# Side-chain swaps in a nanobody against a NifU domain protein

The target is the NIF system FeS cluster assembly NifU N-terminal domain-containing protein from Candidatus Sungbacteria.

Target sequence: MTLYRQEIIERYRFPRYKGVIKNPHAQAEKINSFCGDEIALFLRLNDEKSQVAEARFDGQGCALMTASADILCEAVQGKTSDDLRKFSAEDLLQIYGEAPSPGRLKCLLLPYEALKSATTLL

Starting nanobody, numbered sequentially: QVQLQESGGGLVQAGGSLRLSCAASGSILGIFEMDWDRQAPGKQRELVATILEGGSTYYADSVKGRFTISRDNAKNTVYLQMNSLKPEDTAVYYCNASILTPSGKSYDYWGQGTQVTVSS

All structures and binding effects here are computed predictions, not experimental findings.

## S98W

Swap in S98W and the nanobody ends up a far weaker predicted binder. Ser98, in CDR3, hydrogen bonds to the target's Lys30 and Glu113, whereas the tryptophan variant cannot be placed reliably. A bulky ring probably fits poorly where a small hydroxyl links two charged residues.

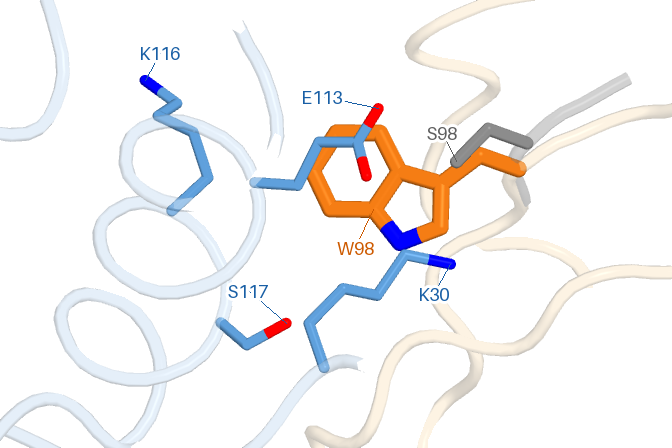
S98W near target Lys30 and Glu113, with the old side chain gray, the new one orange and target residues blue. Only one of the repeated predictions is pictured each time, with dashes for its possible hydrogen bonds; the text follows the consensus of the predictions, so the two can differ.

## L100E/D108E

In the presence of L100E/D108E, predicted binding appears greatly diminished. In CDR3, Leu100 rests against target Ser117 and Asp108 hydrogen bonds to target Ser33. The variant has no dependable binding position. Either the new charge at 100 or the longer reach at 108 could be responsible.

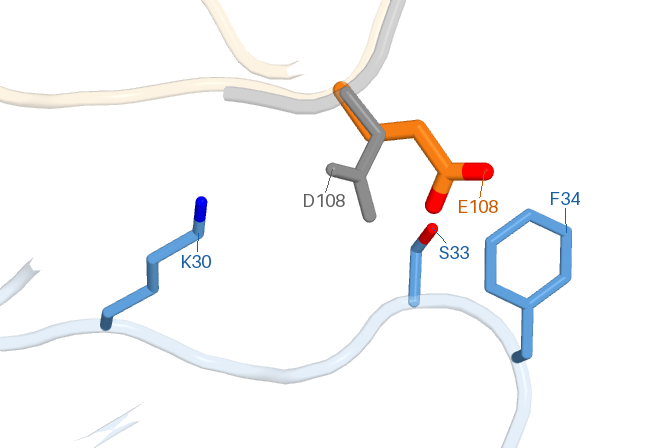
D108E laid onto the earlier design's pose, near target Lys30, Ser33 and Phe34.

## G54N/K105L

For G54N/K105L, the model expects binding to fall steeply. Gly54, in CDR2, makes a backbone hydrogen bond to target Glu90, while Lys105, in CDR3, only grazes target Ser117. The variant's placement is uncertain. Its CDR2 may miss glycine's backbone freedom, though the two swaps cannot be separated.

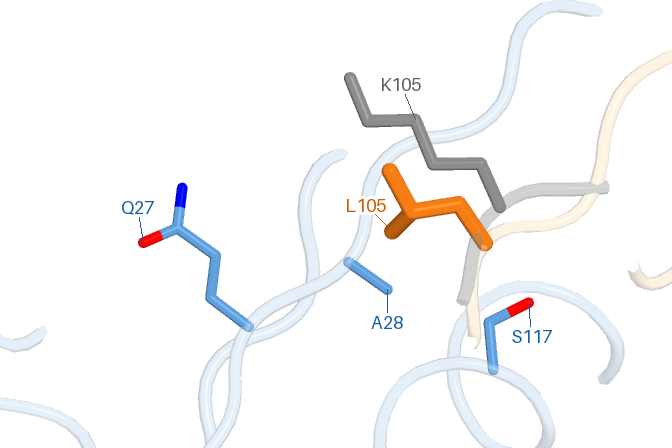
K105L with target Gln27, Ala28 and Ser117.

## N96H

Introduced into this binder, N96H is a major setback for predicted binding. Asn96, at the base of CDR3, lightly touches the target's Phe34 and Lys106, and with histidine no convincing complex emerges. Such faint contacts explain little, but the ring may lack room.

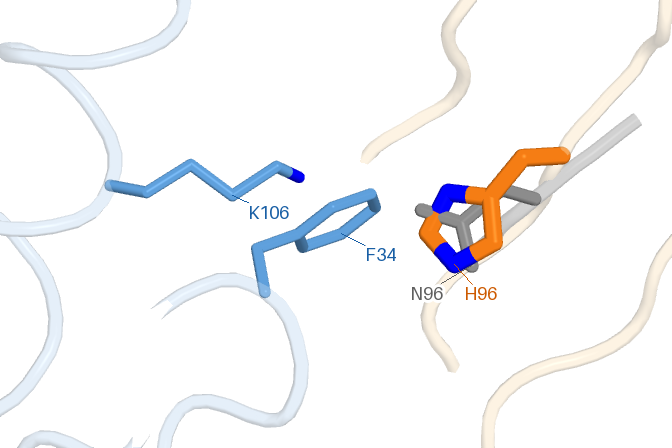
N96H beside target Phe34 and Lys106.

## S56T/Y58A

With S56T/Y58A, the binder likely ranks above the running best, and this variant takes its place. In CDR2, Thr56 keeps a hydrogen bond to target Glu90, loses serine's backbone bond to it, and adds contact with target Leu93. Tyr58 lay against the target's Ala99 and Leu105; Ala58 meets its Pro102 instead.

The binder's Leu47 also gains contact with target Phe34 and Lys106, and its Leu52 with target Leu105. Removing the ring may let the surfaces settle together, although either swap could contribute.

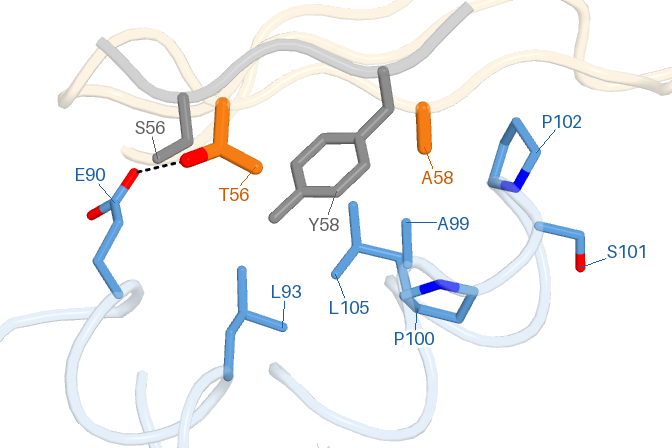
S56T/Y58A with target Glu90, Leu93, Ala99, Pro102 and Leu105.

## A58G

Swap in A58G and the model yields a much weaker binder, with no trustworthy placement. Glycine removes the methyl group that touches target Pro102 and makes the backbone more flexible. Either effect could explain why alanine, which stays, is preferred.

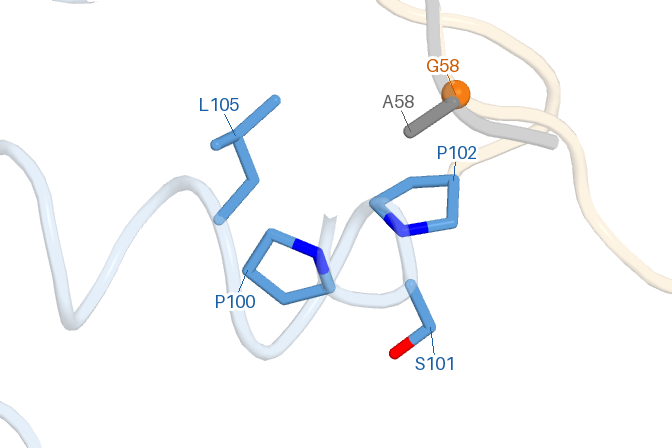
A58G near target Pro102 and Leu105.

## Y107E

In the presence of Y107E, predicted binding appears enhanced, making this variant the running best. Both tyrosine and glutamate at this CDR3 position merely brush target Lys30, so the direct contacts do not explain the gain.

Nearby, the binder's Ser106 trades a hydrogen bond with target Ser117 for one with Lys30, and its Gly104 gains a backbone hydrogen bond to Ser117. A small loop adjustment may be helping, along with negative charge near the lysine.

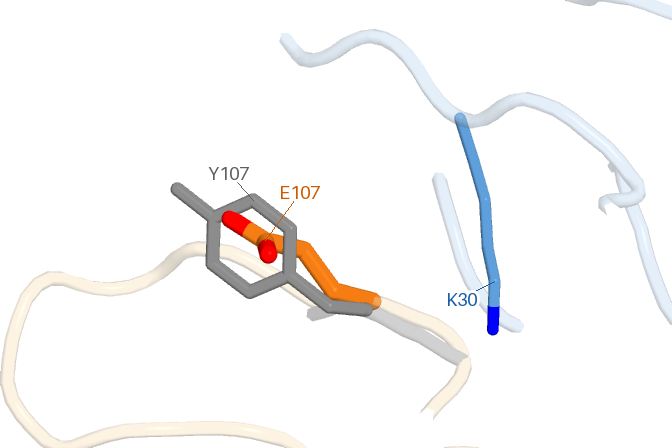
Y107E beside target Lys30.

## S98R

For S98R, the model expects binding to drop sharply, and it cannot settle on a complex. Ser98 still bridges the target's Lys30 and Glu113. Arginine could attract the glutamate but would repel the lysine. Together with the tryptophan result, this suggests a site too tight for large side chains.

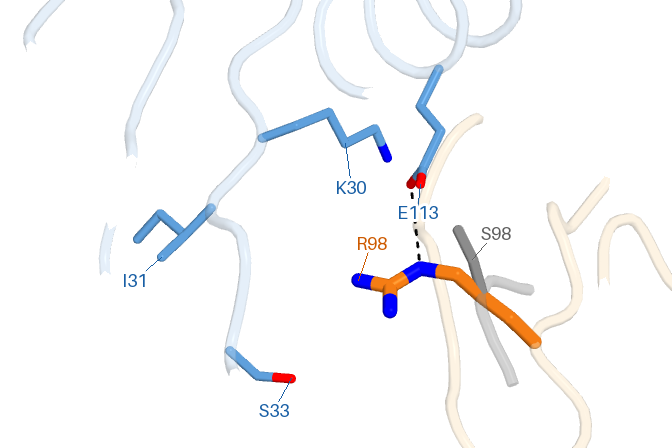
S98R with target Lys30, Ile31, Ser33 and Glu113.

## D108N

Introduced into this binder, D108N is a severe setback for computed binding. In the running best, Asp108 forms a salt bridge with target Lys30 and sits against target Ser33, hydrogen bonding to its side chain and backbone. Asn108 only skims the target's Lys30, Ile31 and Lys106.

The binder also loses Thr56's packing against target Glu90 and Gly104's bond to target Ser117. Since asparagine is about the size of aspartate, the charged carboxylate is probably what matters.

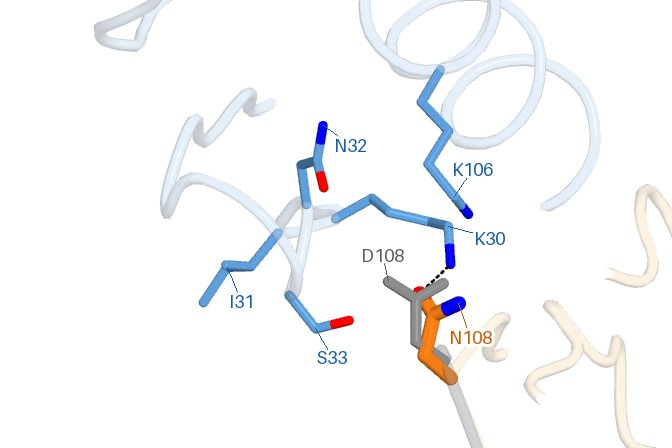
D108N with target Lys30, Ile31, Ser33 and Lys106.

## L29R/T56I

With L29R/T56I, the binder likely ranks far below the running best. In CDR1, Arg29 presses against target Thr120, which leucine scarcely reached. Ile56 contacts the target's Glu90 and Leu93 but has no hydroxyl to keep threonine's hydrogen bond to Glu90. The binder's Ser106 also loses a backbone bond to target Ser117. The missing hydroxyl is a plausible cause, though neither swap is tested alone.

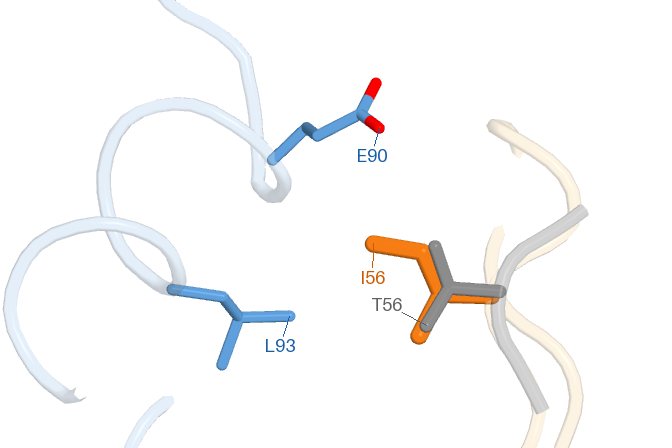
T56I beside target Glu90 and Leu93.

## G54R/L100W

Swap in G54R/L100W and the nanobody is predicted to bind far more weakly, with no clear docking position. In the running best, Gly54 just reaches target Glu90 and Leu100 lies against target Ser117. Both swaps add bulk, and either could disturb the fit.

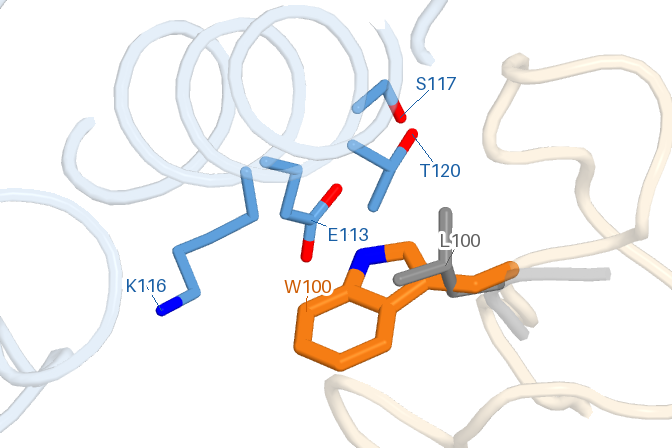
L100W with target Glu113, Lys116, Ser117 and Thr120.

## G54Y

In the presence of G54Y, modelled binding appears strongly diminished, and the complex is again unresolved. This time position 54 changes alone. Glycine's contact with target Glu90 is slight, so its value may lie in its small size or in the CDR2 turn it permits. That reading also fits the variants carrying asparagine and arginine here.

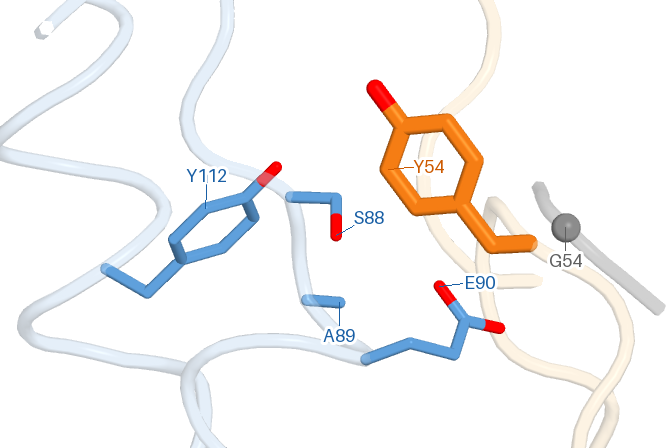
G54Y laid onto the earlier design's pose, near target Ala89, Glu90 and Tyr112.

## D35M

For D35M, the model expects binding to rise, and the swap joins the running best. Asp35, at the end of CDR1, forms a salt bridge with target Lys106. Met35 instead lies against that lysine, whose long carbon chain can suit a nonpolar neighbor.

The binder's Leu47 loses contact with Lys106, but its Asp108 gains a salt bridge to it. The lysine thus keeps an acidic partner, which may explain why Asp35 can be spared.

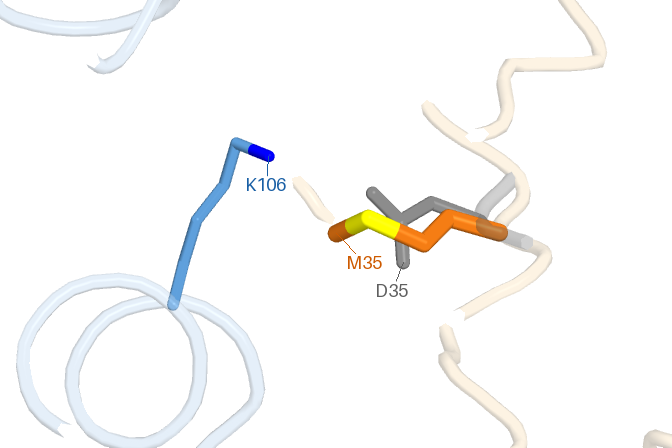
D35M beside target Lys106.

## G30R/T50S

Introduced into this binder, G30R/T50S is an improvement for predicted binding, and both swaps are carried forward. Gly30, in CDR1, has no steady target contact, while Arg30 sits near the like-charged target Lys116. In CDR2, Thr50's packing against target Leu105 gives way to Ser50's faint contacts with Pro102 and Leu105. These contacts do not account for the gain, and neither swap can be credited individually.

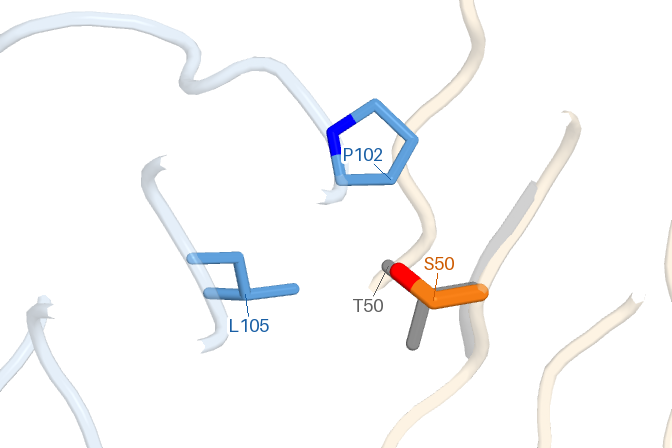
T50S near target Pro102 and Leu105.

## A58Y

With A58Y, the binder likely ranks far beneath the running best. The restored tyrosine spreads over the target's Leu93, Ala99, Pro100 and Leu105, in place of alanine's contact with Pro102. However, the binder's Leu52 loses target Leu105, and its Gly104 loses the bond to target Ser117. The ring seems to gain local contact at the expense of the wider fit, which supports a role for Y58A in the earlier paired gain.

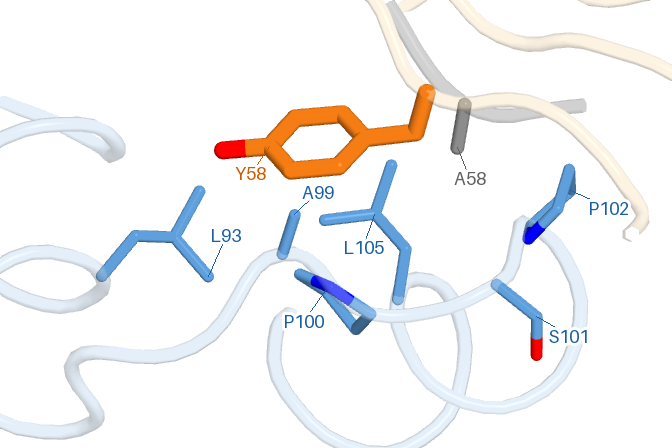
A58Y with target Leu93, Ala99, Pro100, Pro102 and Leu105.

## F32D/G104S

Swap in F32D/G104S and the result is a much weaker predicted binder that the model cannot position securely. Phe32, in CDR1, nestles against the target's Tyr112, Glu113 and Lys116; aspartate removes that ring and would bring negative charge near Glu113. Serine at 104 could constrain the CDR3 backbone that bonds to target Ser117. Either swap may be at fault.

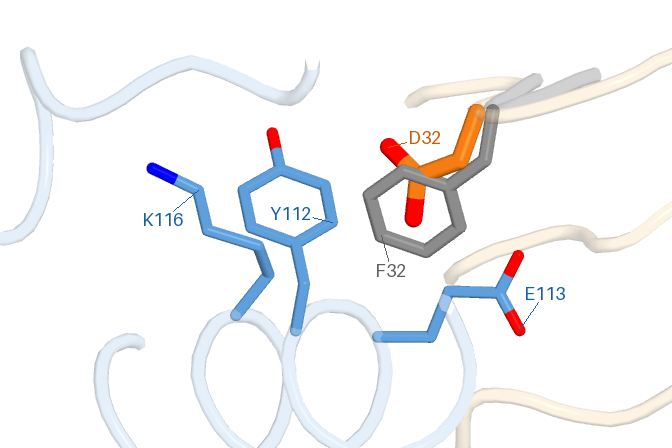
F32D with target Tyr112, Glu113 and Lys116.

## What the predictions favor

The best design overall carries G30R/D35M/T50S/S56T/Y58A/Y107E. It is predicted to bind far better than the starting nanobody, with a confidently modelled interface.

Final sequence: QVQLQESGGGLVQAGGSLRLSCAASGSILRIFEMMWDRQAPGKQRELVASILEGGTTAYADSVKGRFTISRDNAKNTVYLQMNSLKPEDTAVYYCNASILTPSGKSEDYWGQGTQVTVSS

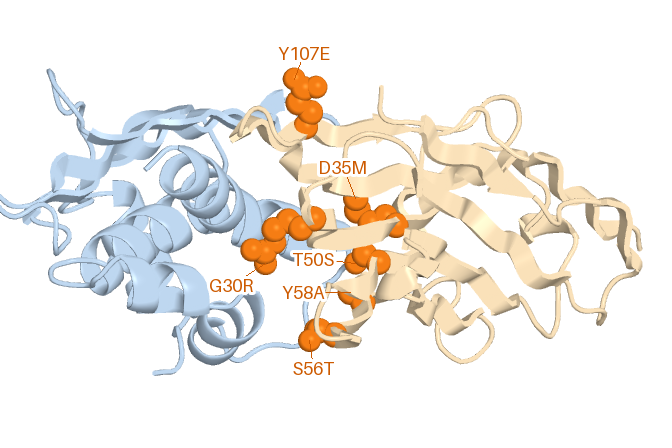
The final complex, with the target pale blue, the binder pale orange and side chains that differ from the start as orange spheres.

Around the target's Lys30, Ser33, Lys106 and Glu113, the predictions favor compact polar partners in CDR3: serine at 98 and aspartate at 108, whose charge reaches both lysines. Glutamate is preferred to tyrosine at binder position 107, and methionine to aspartate at 35.

Along the target's Glu90, Leu93, Pro102 and Leu105, they favor small CDR2 residues: glycine at 54, alanine at 58 and, less certainly, a hydroxyl-bearing threonine at 56. Arg30 and Ser50 are supported only as a pair.

The binder's Phe32 against target Tyr112, and its Leu100 and Gly104 at target Ser117, look worth keeping, though each is changed only alongside another swap. Its Leu47, Leu52 and Trp110 supply nonpolar contacts around target Phe34, Pro102 and Leu105 but remain untested.

The swaps to avoid, by these predictions, are those that add bulk at binder positions 54, 58, 96 or 98, strip the methyl from Ala58, or neutralize Asp108.